# Design review: a three-helix minibinder against an ABC transporter substrate-binding protein

The target is an ABC transporter substrate-binding protein from Gammaproteobacteria, possibly a single domain of it. The binder is a 63-residue minibinder of three helices.

Target sequence: MILKLRLAFFCIILASAGTSKASPDQVVKSFHQALLEAMQIGSLEGRKKIIRNAVTKHFHTDTIARISLGRNWRTLEPKEQASYITLMQELIVSTYVSRFDTFNNQKFSVLTQAAITSNRTRVKSLLNTESETVNLDYQLINHKENWLIYDIVANGVSDLSLKRSNYASLFTKGGLEAVKTDIRNTIIKNQDP

Starting binder sequence: MKRFEKNKDRLIDFVEAFIKAFPSKDGKPKRDLAKSILKKLKNNDFKFTKKERKFFRIWEYLS

The predicted pose of the binder on its target:
């Protein structure tokens, strides 16, 4: 009788202590699980729903959007910043829906994590497919006590660095609308199998 | 094969962004490979080497 009560309280205490906040590696594992789930859904709408929910929950799109424009970010009005963040989220969602559209025995593995700063962490991971192994590393920022993804580094190449380089060129040529047009066109192309 | 040709303009944009993001006078191997790919894309040449096809895997997993 007494031993059973102590085991029950012990299990409850452990579960409560272990679930108060997701660690950086748990955030990455949760994102990988969402991709695996999405790849097994037969409908585009179902995949979009799963991936949008995961991106909303695990990505810091505000940071991605801001860094992607570098110094040009500060030239935007608040409404422009808000609309650009929304468009950036749709770009990210459409990309993962397009790239992870069919399950072919893909396996994700989280390897290690290491602090970059007190509020930034790198999580190293692997994607194993039938034909290759890809290093997928994540950089996360702690924002209001939540670890959120702001960069993905595929085989050593930072997505955010590439975005910043491309969008700096576009912004020079045609301002925010040139960048937004490029993003809208990419979203459309992501929907065309 | 079809994916590369269909996405030629996006691949050109990606490769140009890569070259700008990693400017090096010292001839960094990835940068030289990116320049070779860009030349092929601009000439509508989609006969890529094994190294060049491996480079495109990066594009498939980035947004």
């Amino acid at each position: 009788m007494i031993l059973k009560l102590r085991l029950a309280f012990f299990c409850i205490i452990l579960a409560s202590a272990g679930t108060s906040k997701a660690s950086p590696d748990q955030v990455v594992k949760s994102f990988h699980q969402a991709l695996l789930e999405a790849m097994q859904i037969g409908s585009l709408e179902g995949r979009k729903k799963i991936i949008r929910n995961a991106v909303t929950k695990h990505f810091h799109t505000d940071t991605i959007a801001r860094i992607s424009l570098g110094r040009n970010w500060r030239t935007l009005e608040p409404k422009e910043q808000a609309s650009y963040i929304t468009l950036m989220q749709e770009l990210i969602v459409s990309t993962y829906v397009s790239r992870f559209d069919t399950f072919n025995n893909q396996k994700f593995s989280v390897l290690t994590q290491a602090a970059i700063t007190s509020n930034r962490t790198r999580v190293k991971s692997l994607l194993n497919t039938e034909s290759e192994t890809v290093n997928l590393d994540y950089q996360l920022i702690n924002h209001k006590e939540n670890w959120l993804i702001y960069d993905i580094v595929a085989n050593g190449v930072s997505d955010l660095s590439l975005k910043r380089s491309n969008y700096a060129s576009l912004f020079t040529k045609g301002g925010l609308e040139a960048v937004k047009t490029d993003i809208r066109n990419t979203i459309i192309k992501n929907q065309d199998p | 094969m079809k994916r590369f040709e269909k996405n030629k303009d996006r691949l050109i944009d990606f490769v140009e962004a890569f070259i700008k993001a990693f400017p090096s006078k010292d001839g960094k191997p990835k940068r030289d490979l990116a320049k070779s790919i860009l030349k092929k894309l601009k000439n509508n040449d989609f006969k890529f080497t094994k190294k060049e096809r491996k480079f495109f895997r990066i594009w498939e997993y980035l947004s």

## The site and the starting contacts

All structures here are models, and every effect on binding is a computed estimate that no experiment has tested.

The site has a nonpolar floor and a charged rim. The floor includes the target's V157 and L162, with I152, A154, L127, V134 and L136 nearby and F100 at one side. Around it stand the target's basic R99, K163 and K189 and its acidic E132, D159 and D192.

In the starting model, helix 1 of the binder placed F14 and F18 against the target's L162, with F18 also reaching V157. Binder K6 paired with the target's D192, and binder R10 lay along K189 and hydrogen-bonded to N190. From helix 3, binder R57 formed a salt bridge with the target's E132, while I58 and Y61 covered nonpolar surface. The C-terminal L62 and S63 finished the contact near the target's D159.

## Helix 3 and helix 1 over the nonpolar floor

The first variant was I58F. Binder I58, on helix 3, rested against the target's N155 and V157. The mutation was disfavored by the calculation, so the starting design remained the template. The model gave no dependable placement for F58, so its contacts cannot be read. A likely reason is size: the larger aromatic ring may not fit where isoleucine did.

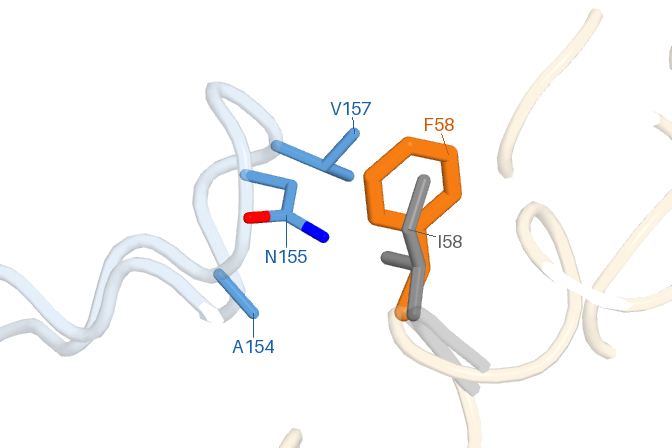
Close-up of I58F with the target's A154, N155 and V157; the old side chain is gray, the new one orange and the target's residues blue. Here and below, any dashes link polar atoms that lie close in one sampled model; the discussion ignores those that don't recur across predictions.

The next variant, A17I, changed a helix 1 residue that made only slight contact with the target's L162, S165 and N166. It scored above the template and replaced it. I17 now lay against the target's N166. Elsewhere, the backbone of binder W59 gained a hydrogen bond to R99 and Y61 reached L136, while K30 lost its bond to the backbone of N155. The gain probably reflects the larger nonpolar side chain covering surface that alanine left open.

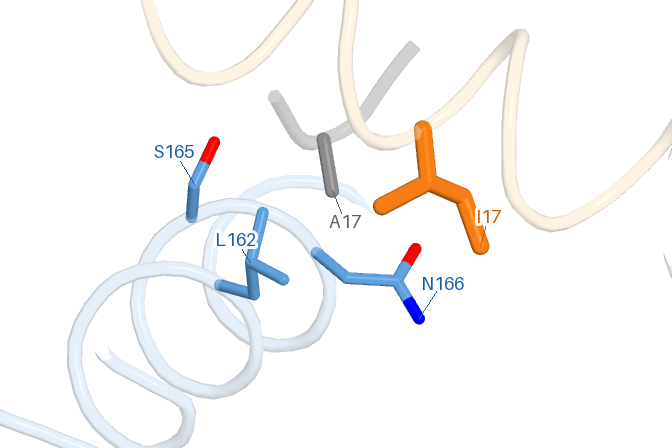
Close-up of A17I beside the target's L162, S165 and N166.

## The loop after helix 1

F22Y came next, in the loop that follows helix 1. Binder F22 sat against the target's V157 and L162. The tyrosine variant was a better predicted binder and became the template. Y22 kept both contacts. Nearby, binder A21 came to rest on the target's S165 and hydrogen-bonded to it through its backbone, and the R10 side chain exchanged N190 for the backbone of D192. Since the aromatic ring was retained, the added polarity of the hydroxyl may have helped, although Y22 itself showed no new contact.

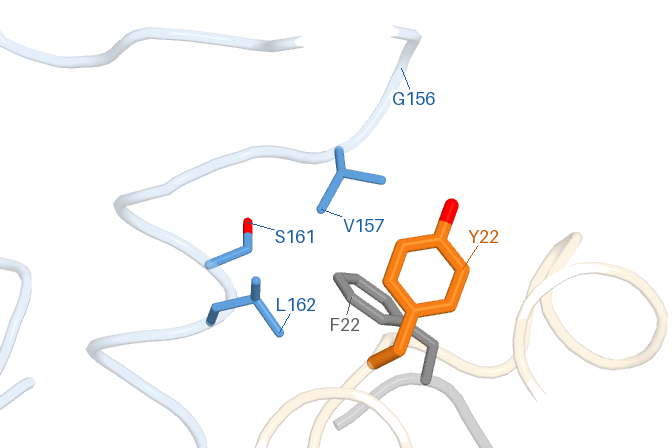
Close-up of F22Y with the target's G156, V157, S161 and L162.

The same position was then changed again, as Y22W, starting from a tyrosine that touched the target's V157 and L162. This variant was less likely to bind, by the model, and the template kept Y22. W22 still met V157 but no longer L162. Binder A21 lost its packing against S165, and I58 lost A154. The bulkier tryptophan seems to suit this spot less well than a single ring with a hydroxyl.

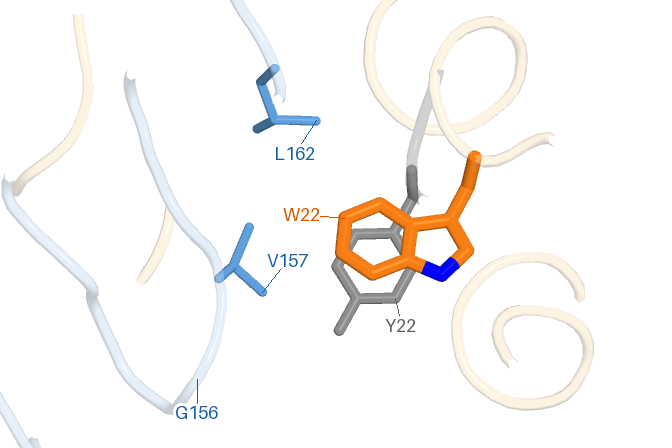
Close-up of Y22W with the target's G156, V157 and L162.

A21W altered the neighboring residue, at the end of helix 1. Binder A21 touched the target's S165 and hydrogen-bonded to it through its backbone. The calculation put the variant level with the template, which was left unchanged. W21 spread over the target's S165, N166 and S169, and binder R3 gained a hydrogen bond to the backbone of R99. Against that, the A21 backbone bond was gone and F18 no longer reached L162. The extra aromatic surface met mostly polar residues, which may be why it brought no net benefit.

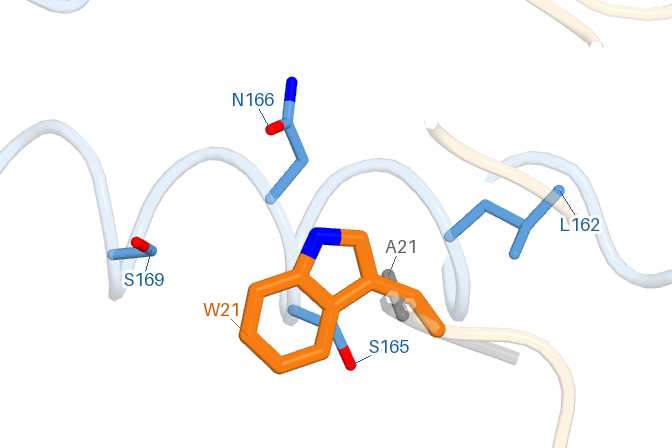
Close-up of A21W with the target's L162, S165, N166 and S169.

## The end of helix 3

Y61V replaced a large aromatic residue near the end of helix 3. In the template, binder Y61 lay against the target's F100, L127 and L136, and its backbone hydrogen-bonded to Y96. The mutation was computed to be favorable, and V61 was carried forward. The valine kept the backbone bond and the contact with L136 but gave up F100 and L127. Around it, binder R3 bonded to the backbone of R99, R57 touched T129, and L62 exchanged V157 for I152; S63 moved off T95. A compact nonpolar side chain appears to suit this patch better than the larger, more polar tyrosine.

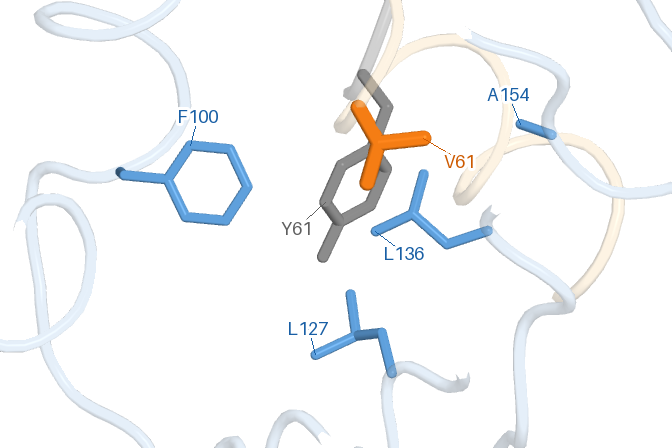
Close-up of Y61V with the target's F100, L127, L136 and A154.

E60Q changed the residue just before it. Binder E60 only grazed the target's R99 and F100. The model saw no real difference from the template, which stayed in place. The Q60 side chain did hydrogen-bond to the backbone of R99 and rested on both R99 and F100. In the same model, however, binder R3 lost its bond to the backbone of R99, and R10 lost its bonds to the backbones of K189 and D192. These losses may have offset the local gain.

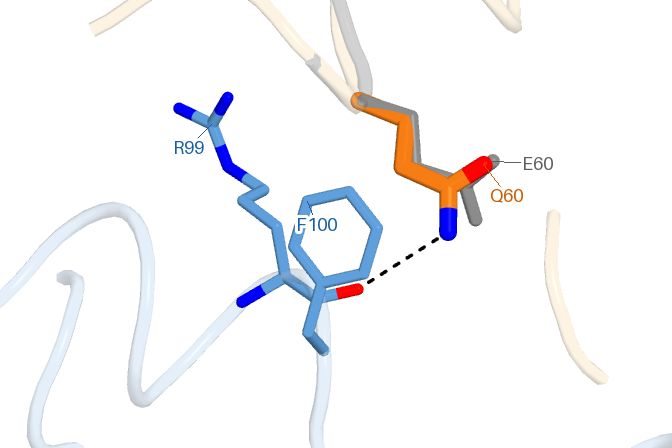
Close-up of E60Q with the target's R99 and F100.

## Helix 1 and the C-terminal tail

R10D/F18H changed two helix 1 residues together. Binder R10 hydrogen-bonded to the target's S98 and to the backbones of K189 and D192, and it lay along K189. Binder F18 covered V157 and L162. The double variant scored far below the template and was set aside. Neither new residue had a reliable modeled position. Losing a long basic side chain and putting a more polar ring on the nonpolar floor could both hurt, but the pair does not show which mattered more.

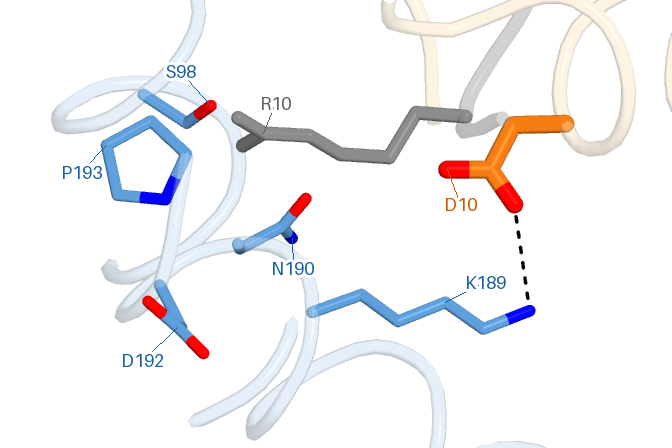
Close-up of the R10D part of R10D/F18H, with the target's S98, K189, N190, D192 and P193.

L62H tested the tail that follows helix 3. Binder L62 nestled against the target's I152, A154 and D159, and its backbone hydrogen-bonded to R99. The variant was a much poorer predicted binder, and L62 stayed in the template. The position of H62 was too uncertain to describe its contacts. Histidine's greater polarity is a plausible cause, since leucine was resting partly on nonpolar I152 and A154.

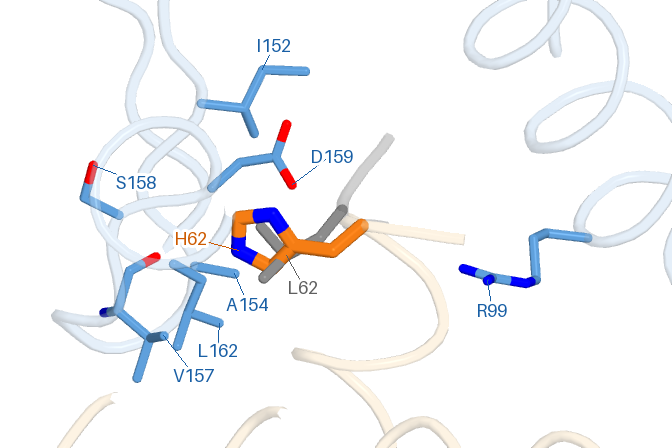
Close-up of L62H, laid onto the earlier design's pose, with the target's R99, I152, A154, V157, S158, D159 and L162.

R10N/S63D paired a second change at R10 with one at the last residue. Binder R10 had the same contacts as before, with S98, K189 and D192. Binder S63 touched the target's I92 and Y96 and hydrogen-bonded to D159 and K163 through both its side chain and its backbone. The pair was strongly disfavored by the calculation, and the template did not change. Again, neither new side chain could be placed with confidence. A new negative charge near the target's D159 may have been unwelcome, but the shorter, uncharged N10 could equally be responsible.

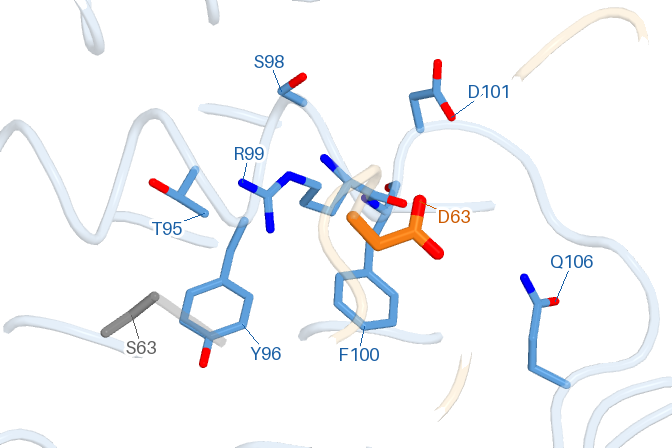
Close-up of the S63D part of R10N/S63D, laid onto the earlier design's pose, with the target's T95, Y96, S98, R99, F100, D101 and Q106.

F56A/S63A returned to the last residue, together with a helix 3 position. Binder F56 had no steady contact with the target, while S63 had the contacts just described. This variant scored above the template and took its place. A63 kept its position against I92 and Y96 and both backbone hydrogen bonds, losing only those made by the serine side chain. A56 still touched nothing on the target. Binder R10 moved from the backbones of K189 and D192 to N190, I17 gained L162, and R57 lost T129. A small nonpolar side chain may suit the spot beside I92 and Y96, but F56A could have contributed too.

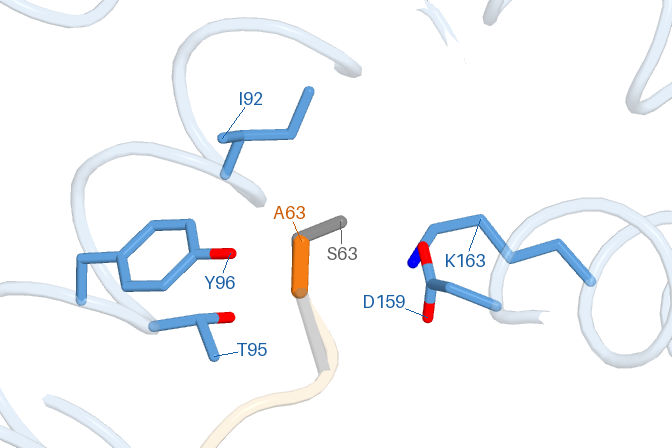
Close-up of the S63A part of F56A/S63A, with the target's I92, T95, Y96, D159 and K163.

## Across helices 1 and 3

F18L/E60L joined one change on each helix. Binder F18 covered the target's V157 and L162, and E60 brushed R99 and F100. The model ranked the variant far below the template, which was kept. Yet L18 held both of F18's contacts, and L60 touched the same two residues as E60. The clearest local loss was at binder A21, which gave up its packing and backbone bond to S165. These contacts do not account for so large a drop, and the two mutations cannot be separated.

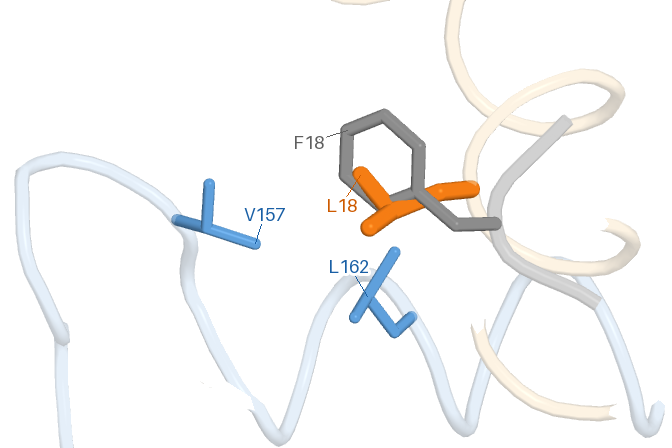
Close-up of the F18L part of F18L/E60L, with the target's V157 and L162.

## Helix 2 and the outer face of helix 3

G27F was on helix 2, where binder G27 had no steady contact with the target. The variant was more likely to bind, by the model, and became the template. F27 made only a faint contact with the target's G156. Larger changes appeared elsewhere: the Y22 side chain hydrogen-bonded to the backbone of S158 and touched S161, and K30 bonded to the backbone of N155. In return, R3 lost the backbone of R99, R10 lost S98, and D13 lost a salt bridge with K189. F27's own contact is too slight to explain the gain.

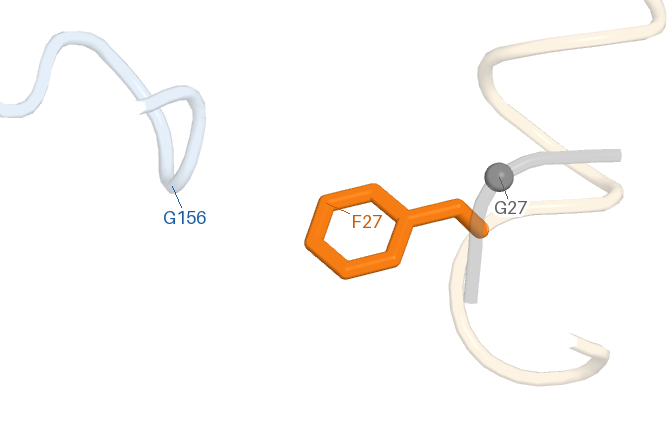
Close-up of G27F with the target's G156.

W59Y exchanged one aromatic residue for another on helix 3. Binder W59 lay against the target's R99 and hydrogen-bonded to it through its backbone. The two designs came out about even, and the template kept W59. Y59 preserved both interactions, although binder R53 lost its salt bridge with E132. Either aromatic ring can probably cover the arginine well enough.

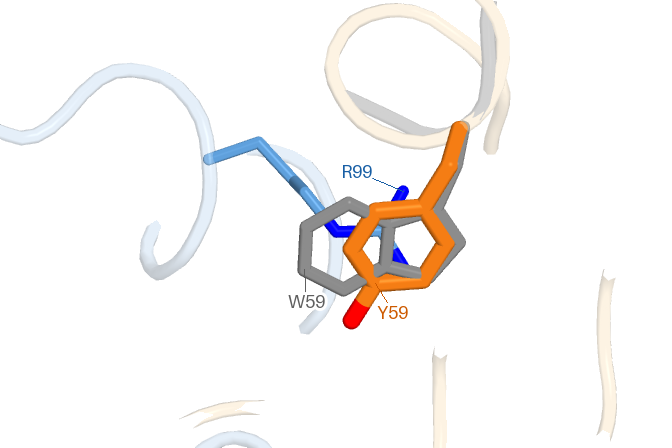
Close-up of W59Y with the target's R99.

R57L removed a charge from helix 3. Binder R57 hydrogen-bonded to the target's S131, formed a salt bridge with E132 and lay against V134. The score was essentially unchanged, so R57 stayed. L57 rested on E132 and V134, while R53 lost its salt bridge with E132. Elsewhere, R3 regained the backbone of R99 and D13 regained K189. Leucine's nonpolar contact with V134 may have compensated for the lost polar interactions.

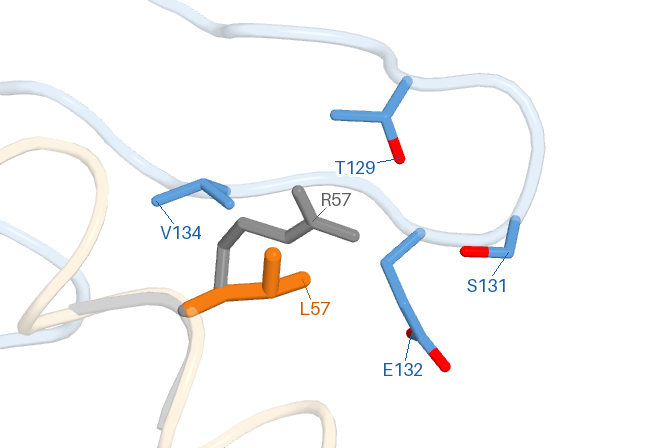
Close-up of R57L with the target's T129, S131, E132 and V134.

## The best design

The best design was the template set by G27F. It carried A17I, F22Y, G27F, F56A, Y61V and S63A, and it scored far above the start, with a confidently modeled interface.

Best binder sequence: MKRFEKNKDRLIDFVEIFIKAYPSKDFKPKRDLAKSILKKLKNNDFKFTKKERKFARIWEVLA

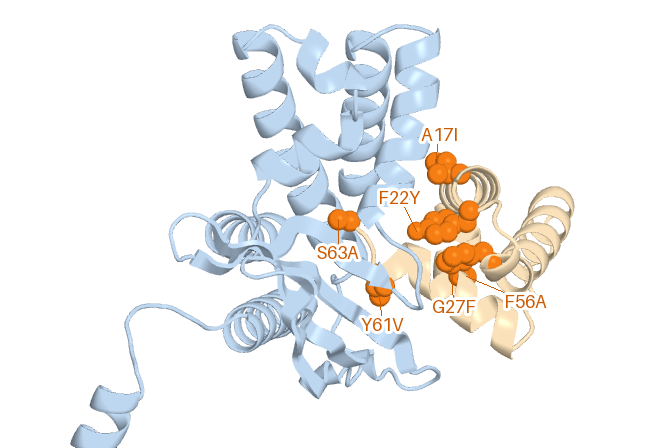
The whole final complex, with the target in pale blue, the binder in pale orange and the side chains that differ from the start as orange spheres.

## What this target wants from a binder

The predictions favor a nonpolar core over the target's V157 and L162, supplied by binder positions 14, 17, 18 and 22. Isoleucine was preferred to alanine at 17. At 22, tyrosine was preferred to both phenylalanine and tryptophan. Phenylalanine at 18 is the safer choice, because both variants that replaced it fell sharply, though each carried a second mutation. F14 was never varied.

At the end of helix 3 and in the tail, fit and polarity seem to matter most. The model favored isoleucine over phenylalanine at 58, valine over tyrosine at 61, and leucine over histidine at 62. Alanine at 63 looks acceptable and perhaps helpful, while aspartate there is best avoided; both readings come from paired mutations.

On the charged rim, the predictions support keeping arginine at 10, near the target's K189 and N190, with the same caution about paired changes. Positions 21, 57 and 59 were more forgiving: each single substitution tried there left the score about level. So did glutamine at 60, while leucine at 60 was tried only alongside F18L. Phenylalanine at 27 was favored for reasons its contacts do not show.

For a next design, the model favors filling the nonpolar floor with well-sized side chains and keeping polar replacements away from positions 18 and 62. It also favors judging each mutation by the whole interface, since new local contacts, as with A21W and E60Q, did not guarantee a better score.